# Designing a minibinder against a nucleotidyltransferase

The target is a nucleotidyltransferase, represented by this sequence: MSLELGSLEKAIEALGRSLRVIEAESDSANSDLIETLRAGVVQNFEVAYEQSWKMMKRWLEANVGSVEVDGVTRRQLFRLCHESRLIDDVDAWMGFHKSRNETSHTYDAETADDVFNMAKVFLPAATDVLSRIAARND

The starting minibinder has this sequence: GVADFSPEQFEDFYDFNMDQLNTLSEYLPENPEAQKKLREGTAVLRELRRKKRQGAPAAVIESLNGEVFDYKQYLNGELFAFLPARRAANQ

Predicted complex (target, then binder):
Amino acid sequence: MSLELGSLEKAIEALGRSLRVIEAESDSANSDLIETLRAGVVQNFEVAYEQSWKMMKRWLEANVGSVEVDGVTRRQLFRLCHESRLIDDVDAWMGFHKSRNETSHTYDAETADDVFNMAKVFLPAATDVLSRIAARND
Amino acid sequence: GVADFSPEQFEDFYDFNMDQLNTLSEYLPENPEAQKKLREGTAVLRELRRKKRQGAPAAVIESLNGEVFDYKQYLNGELFAFLPARRAANQ
Repeated sequence: MSLELGSLEKAIEALGRSLRVIEAESDSANSDLIETLRAGVVQNFEVAYEQSWKMMKRWLEANVGSVEVDGVTRRQLFRLCHESRLIDDVDAWMGFHKSRNETSHTYDAETADDVFNMAKVFLPAATDVLSRIAARND
Repeated sequence: GVADFSPEQFEDFYDFNMDQLNTLSEYLPENPEAQKKLREGTAVLRELRRKKRQGAPAAVIESLNGEVFDYKQYLNGELFAFLPARRAANQ
């Protein structure tokens, strides 16, 4: 059985591109532009995070079983992912989850900076998960 | 979600999003589809504020916020494409 990975691939690519763009603009004196770019990065992080955990859930349903995955908490989901070797660090993924929850309230500059920095850490982690799923997607 | 914001939190959220849309408008003036999406997204954001102030059900508020999110996703994508292209054209 194979999963459709295109949306996750595109979400990760969009996040990576947005991080490269904001770095190229990082010395701009236009603070409104920088804040708008940061907000765009945060939004790309939100999309990529949602696509990542949902893809991991679908993978677990197909490869472990729907009964084991139904109704689990996010931490339980990531523990199952770790047991299946899709991720190496449950606590890191719980950190991404907490940052995702904070994006609904990221109109405060300090909170936006924290989420933005977490997006930088998230990108290689999500890329790794995509790679692991893709390698086992048959 | 935004339906759970206090009135003060929601007005800060509204102002933040309106400032972002205004900045996007400044950087995408020559893109007619982006300008159309900016007008539509601004209208939806204003409708969201109106519904929130009226005490509309949470489902209505979250649905309108989802529309704002989609408009911003499109517009941010256009901005992320525009800035590298402008930089390349200036070199």

All structures and changes in binding described here are predictions from a computational model, not experimental observations.

1. The starting binder serves as the template, meaning the best design so far. What happens when it receives Phe16Ser in helix 1 and Phe80Leu in helix 3? The modelled interface improves, and this design becomes the template. Ser16 still rests against the target's Tyr107 and adds a hydrogen bond that a phenylalanine side chain cannot make. Leu80 keeps contact with target Ser18 and Val21 but no longer reaches Leu37 or Gly40. Elsewhere, binder Gly1 gains a backbone hydrogen bond with target Ser104, while binder Asn76 loses its bond to target Gln43. The new bond to Tyr107 may help, but neither substitution can be credited separately.

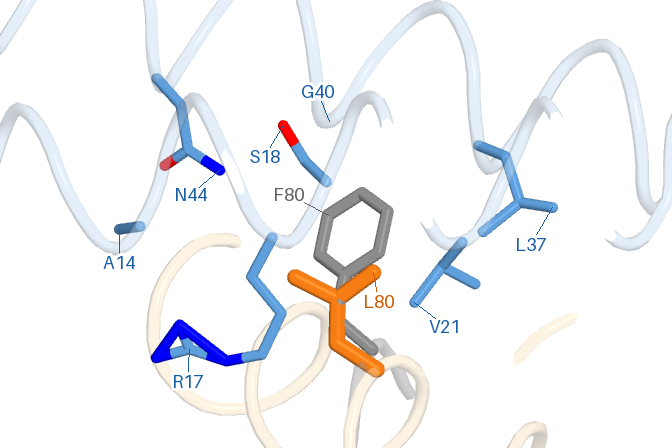
Phe80Leu is shown with the old side chain in gray, the new one in orange and target residues, including Ser18, Val21, Leu37 and Gly40, in blue. These views use one predicted model apiece and draw its polar contacts as dashes; the text goes by what most predictions agree on, which may be fewer bonds.

2. How does the binder respond to Leu83Arg in helix 3? It scores far below the template. Leu83 lies against the target's Val21, Glu25, Leu33 and Leu37, a largely nonpolar patch. With arginine there, the model cannot place the binder reliably, so there are no new contacts to inspect. Although Glu25 offers an opposite charge, the likely problem is the cost of putting a charged group among valine and leucine side chains.

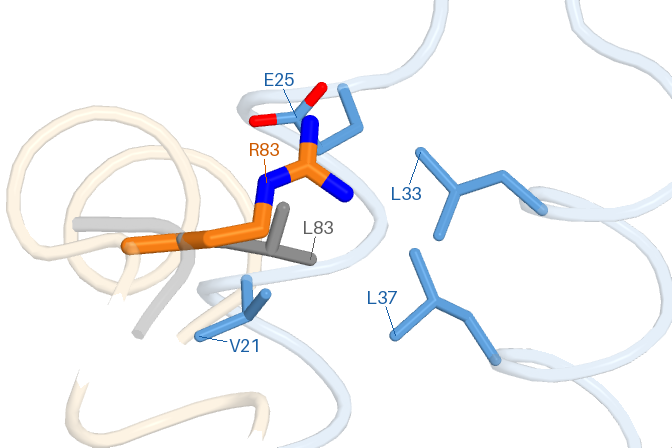
Leu83Arg is overlaid on the template's pose beside target Val21, Glu25, Leu33 and Leu37.

3. What comes of combining Gln20Leu in helix 1 with Leu80Phe in helix 3? The pair is predicted to diminish binding sharply. Leu20 touches target Thr36 and Ala39, as the glutamine does, and Phe80 regains target Leu37 and Gly40. Meanwhile, binder Phe5 loses target Thr106, and binder Leu83 loses target Leu33. These modest shifts do not explain so large a drop. Removing the polar amide at position 20 may matter, but this design does not isolate that change.

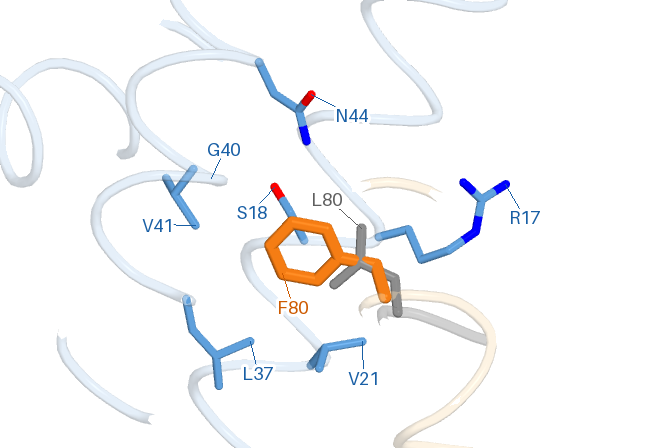
Leu80Phe appears among target Ser18, Val21, Leu37 and Gly40.

4. What if Gln20Leu is paired with Thr23Met, about a turn further along helix 1? The modelled interface deteriorates greatly. Leu20 again keeps the contacts of Gln20. The short Thr23 touches both Asp32 and Thr36 of the target, whereas the longer methionine touches only Asp32. The hydrogen bonds from binder Gly1 to target Ser104 and from binder Ser16 to target Tyr107 also disappear. One reading is that these greasier side chains alter how the whole helix sits.

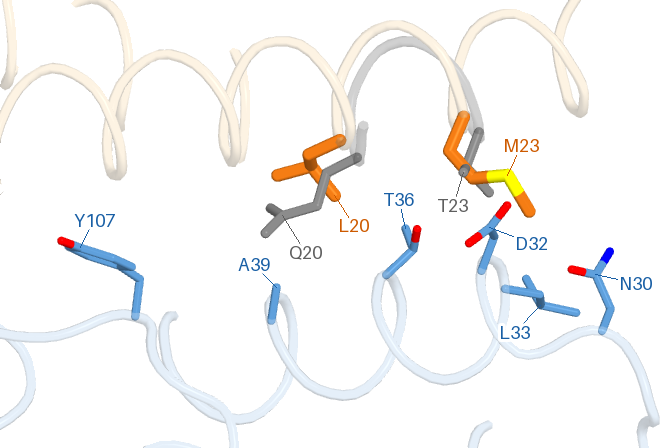
Thr23Met and Gln20Leu are drawn with target Asp32, Leu33, Thr36 and Ala39.

5. Where do Phe13Val in helix 1 and Leu80Tyr in helix 3 leave the design? It underperforms the template in silico. Val13 retains contact with target Tyr107, though it has no ring to offer. Tyr80 extends to target Leu37 and Gly40 and hydrogen-bonds to the backbone of Leu37 and Val41. However, Tyr107 loses its contact with binder Phe5 and its hydrogen bond with binder Ser16. Losses around that tyrosine may outweigh the gains at position 80.

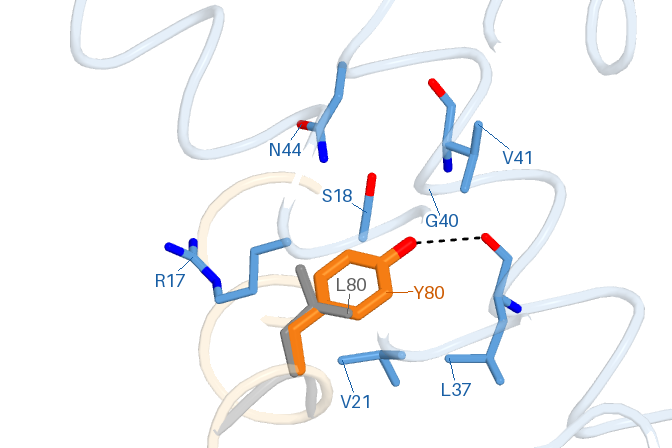
Leu80Tyr is shown near target Ser18, Val21, Leu37, Gly40 and Val41.

6. What does Gln20His do on its own? This design scores below the template. Gln20 lies against target Thr36 and Ala39, but histidine keeps only Thr36, and a new contact between binder Lys72 and target Gln43 evidently does not compensate. Both side chains are polar, which suggests that shape matters too: flexible glutamine may follow the surface of the target helix better than a rigid ring does.

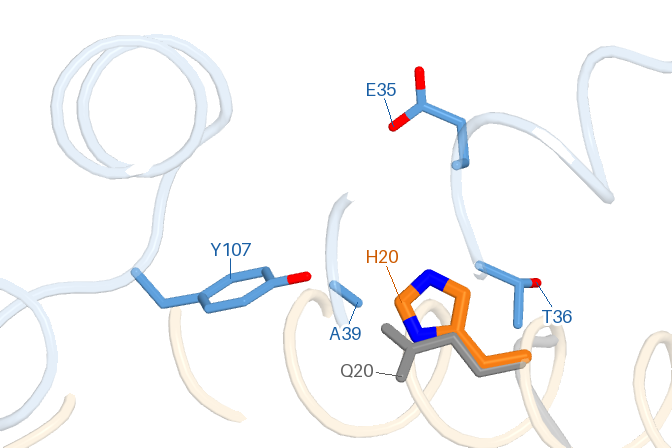
Gln20His appears with target Glu35, Thr36, Ala39 and Tyr107.

7. How do Phe13Glu and Leu80Lys fare together? They are predicted to diminish binding severely, and no dependable bound arrangement emerges. In the template, Phe13 leans on target Tyr107, and Leu80 on target Ser18 and Val21. Each substitution puts a charge where a nonpolar side chain covers the target. Stripping water from charged groups is costly without a matching partner, so either could be responsible.

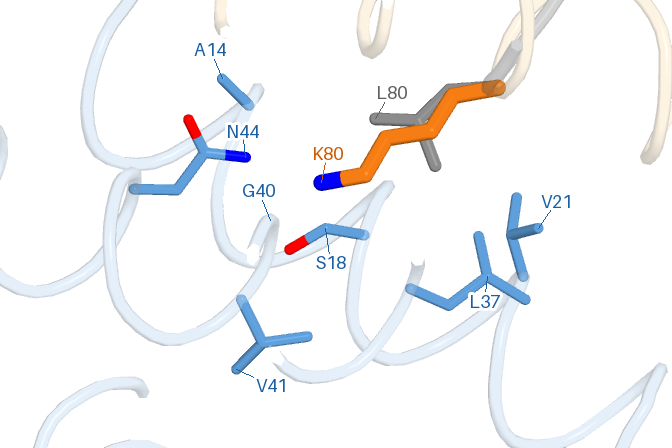
Leu80Lys is superimposed on the template's pose near target Ser18, Val21, Leu37 and Gly40.

8. What follows from Gly1Ala at the binder's N terminus and Arg87Thr late in helix 3? The design underperforms by a wide margin in silico, and its position on the target becomes uncertain. In the template, Gly1 forms a backbone hydrogen bond with target Ser104, while Arg87 makes a salt bridge with target Glu25 and a hydrogen bond to the backbone of target Ala24. Threonine has neither the charge nor the reach of arginine, making it a plausible cause, although Ala1 may contribute.

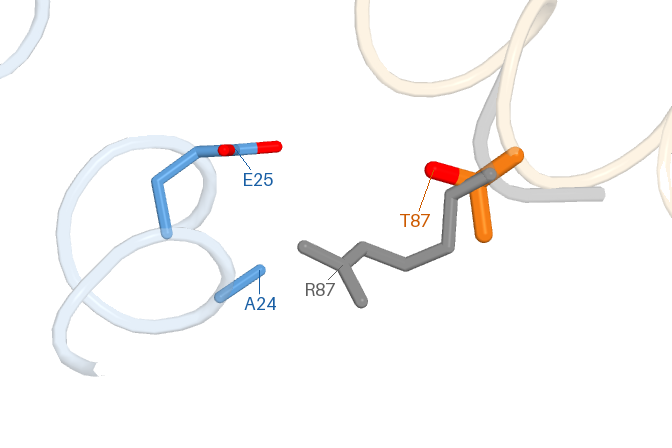
Arg87Thr is drawn beside target Ala24 and Glu25.

9. What is the effect of Thr23Tyr in helix 1 with Lys72His in helix 3? The modelled interface deteriorates markedly. Position 72 only grazes target Gln43 with either side chain. Tyr23 keeps target Asp32 but gives up Thr36, and the hydrogen bonds made by binder Gly1 and Ser16 vanish, despite some new contacts along helix 3. The pattern resembles that of Thr23Met and suggests that position 23 suits a small residue, though neither bulky replacement is tested alone.

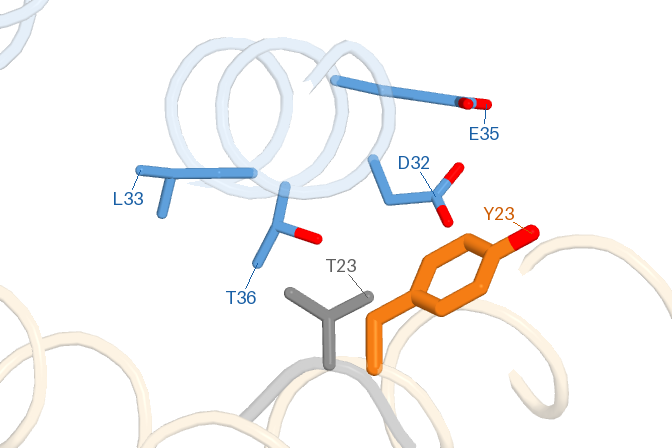
Thr23Tyr is shown with target Asp32, Leu33, Glu35 and Thr36.

10. How does Tyr27Asp, further along helix 1, compare with the template? It scores far below it, and the model settles on no trustworthy complex. Tyr27 both hydrogen-bonds to Asn30 in a target loop and rests against target Leu33. Aspartate can accept hydrogen bonds, but it is short and charged, so it probably cannot reach the asparagine while also covering the nonpolar leucine.

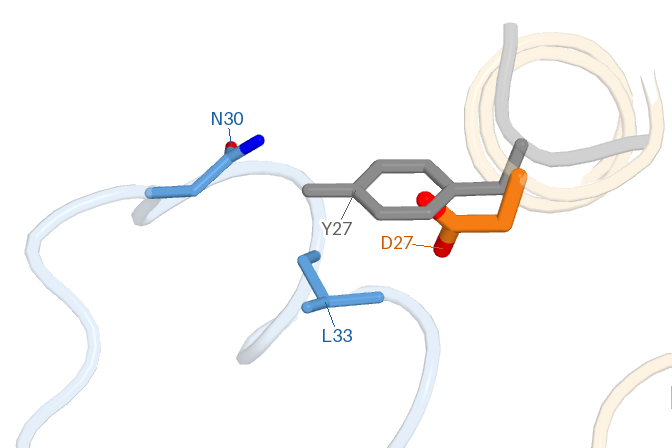
Tyr27Asp is laid over the template's pose next to target Asn30 and Leu33.

11. What happens with Gln20Val and Leu83Trp? The predicted result is greatly diminished binding. Val20 scarcely reaches target Thr36 and Ala39. Trp83 adds a hydrogen bond to target Glu25 but loses Leu37. Its binder neighbors are affected too: Leu79 parts from target Leu33 and Leu37, and Pro84 from target Val21. The large indole may prop helix 3 away from this nonpolar patch, though the shorter residue at position 20 could share the blame.

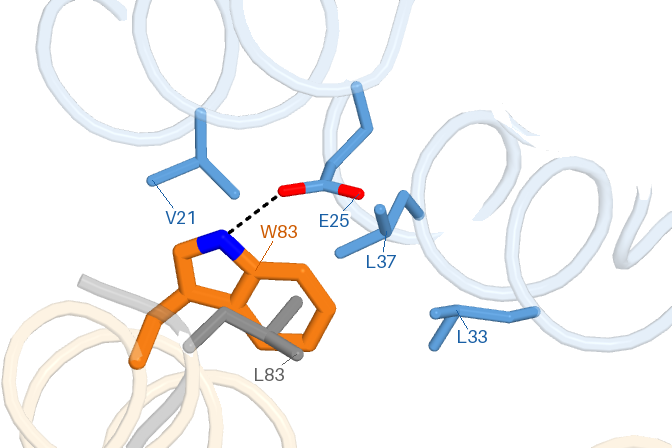
Leu83Trp appears among target Val21, Glu25, Leu33 and Leu37.

12. What does reversing a charge in helix 1 with Asp12Lys do? It is predicted to boost binding, and Lys12 joins the template. Both aspartate and lysine lie against target Tyr107, so the contacts alone do not explain the gain. Lysine's long hydrocarbon stem and positive charge may suit an aromatic ring better than a carboxylate does. It could also ease repulsion within this acidic stretch of the binder.

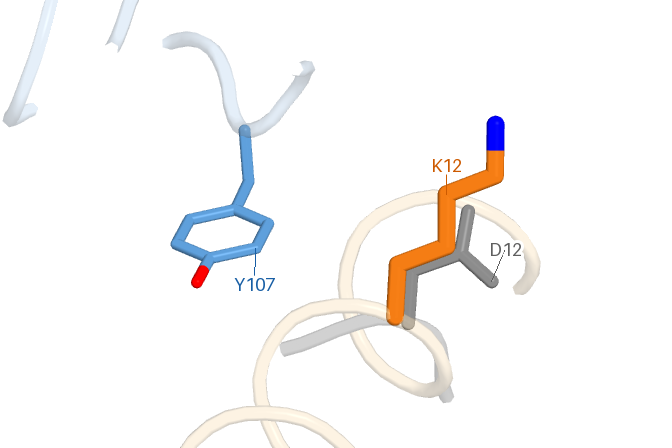
Asp12Lys is drawn beside target Tyr107.

13. How does the design fare with Asn76Phe and Leu80Phe, a turn apart in helix 3? It outperforms the template in silico, and both substitutions are carried forward. Asn76 only brushes target Gly40 and Asn44, whereas Phe76 spreads across Thr36, Ala39, Gly40 and Gln43. Phe80 adds target Leu37 and Gly40 to its contacts with Ser18 and Val21. Because glycine has no side chain, Gly40 probably leaves a hollow that the rings can fill. The gain comes despite loss of the hydrogen bonds from binder Gly1 and Ser16. Leu80Phe also appears in the much poorer design 3, so its value may depend on its companion, and neither ring's contribution is isolated.

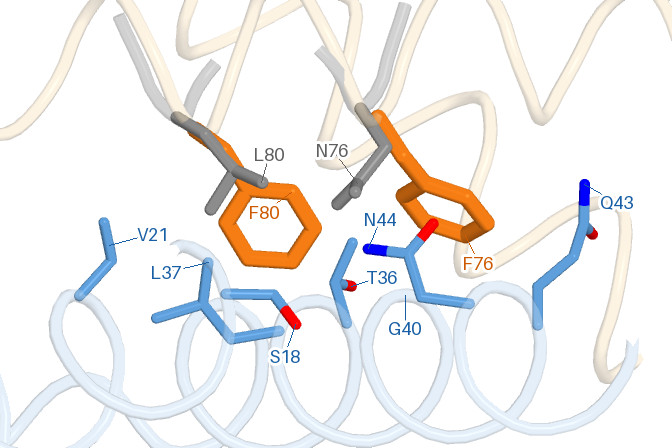
Leu80Phe and Asn76Phe are shown with target Ser18, Val21, Thr36, Leu37, Gly40 and Gln43.

14. What about Phe69Ile, earlier in helix 3? The modelled interface deteriorates substantially. Phe69 covers target Gln43, Glu46 and Val47, but isoleucine preserves only the backbone hydrogen bond to Gln43. Binder Lys72 gains a hydrogen bond to Gln43, while binder Gln9 and Lys12 lose target Tyr107. Being hydrophobic seems insufficient at position 69, where the reach and broad face of the ring probably count.

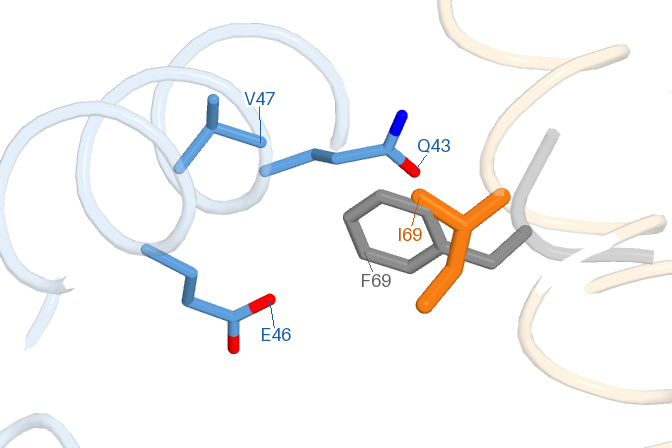
Phe69Ile appears next to target Gln43, Glu46 and Val47.

15. What results when Phe69Asp is combined with Gln73Tyr on the next turn of the helix? The design scores below the template. Asp69 keeps only the backbone hydrogen bond to target Gln43. Tyr73 gives up the glutamine's side-chain hydrogen bonds to target Gln43 and Asn44, but bonds to Gln43 through its backbone and lies against Gln43 and Val47. Its ring may partly stand in for Phe69, which would explain why the drop is smaller than with Phe69Ile.

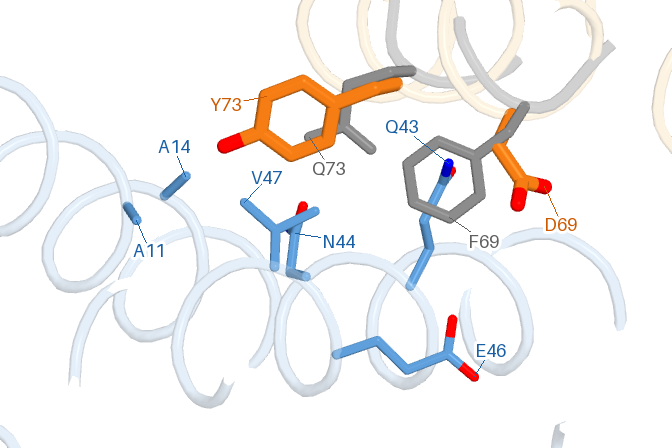
Gln73Tyr and Phe69Asp are drawn with target Gln43, Asn44, Glu46 and Val47.

16. How does Phe69Ser perform alone? It underperforms the template heavily in silico. The backbone hydrogen bond to target Gln43 survives, but the packing against Gln43, Glu46 and Val47 is gone. Binder Gln73 also loses its bond to Gln43, and binder Lys12 and Leu24 lose target Tyr107 and Thr36, respectively. Binder Ser16 recovers its hydrogen bond to Tyr107 without rescuing the design. As with isoleucine, the missing ring is the likeliest explanation.

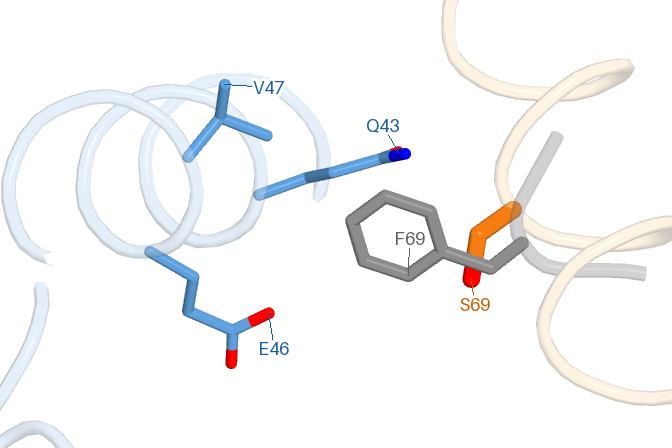
Phe69Ser is shown beside target Gln43, Glu46 and Val47.

The best design overall is design 13, which scores far above the starting binder and has a confidently modelled interface. It carries Asp12Lys, Phe16Ser and Asn76Phe, with position 80 back at its original phenylalanine.

Its sequence is: GVADFSPEQFEKFYDSNMDQLNTLSEYLPENPEAQKKLREGTAVLRELRRKKRQGAPAAVIESLNGEVFDYKQYLFGELFAFLPARRAANQ

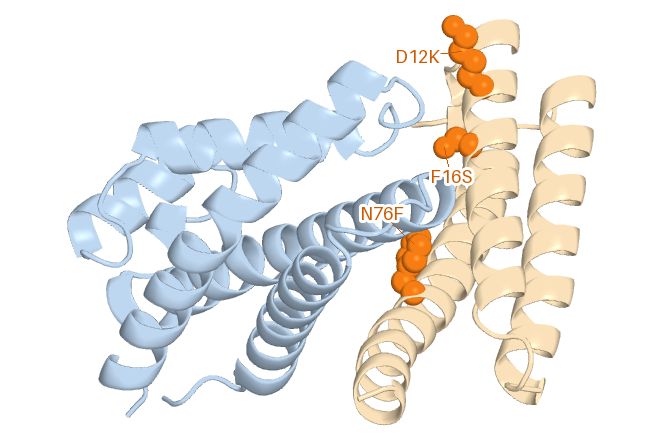
The final complex shows the target in pale blue and the binder in pale orange, with the substituted side chains Lys12, Ser16 and Phe76 as orange spheres.

The predictions favor a binder whose helix 3 presents a broad nonpolar face. Phe69 covers target Gln43, Glu46 and Val47, while Phe76 and Phe80, supported as a pair, meet over target Gly40. Leu79, Leu83 and Pro84 cover the patch around target Val21 and Leu37, with a medium-sized nonpolar residue apparently best at position 83. Polar residues complete this face: Gln73 hydrogen-bonds to target Gln43 and Asn44, and the long, positive Arg87 pairs with target Glu25.

In and just before helix 1, the favored binder surrounds target Tyr107 with Phe5, Gln9, Lys12, Phe13 and Ser16, and lysine is preferred to aspartate at position 12. It keeps a flexible glutamine at 20, a small threonine at 23, and a tyrosine at 27 that spans target Asn30 and Leu33. The clearest predicted penalties come from removing the ring at 69 or placing arginine at 83, aspartate at 27 or, less severely, histidine at 20. With less certainty, paired substitutions also argue against charges at 13 and 80, nonpolar residues at 20, bulk at 23 or 83, and shortening Arg87.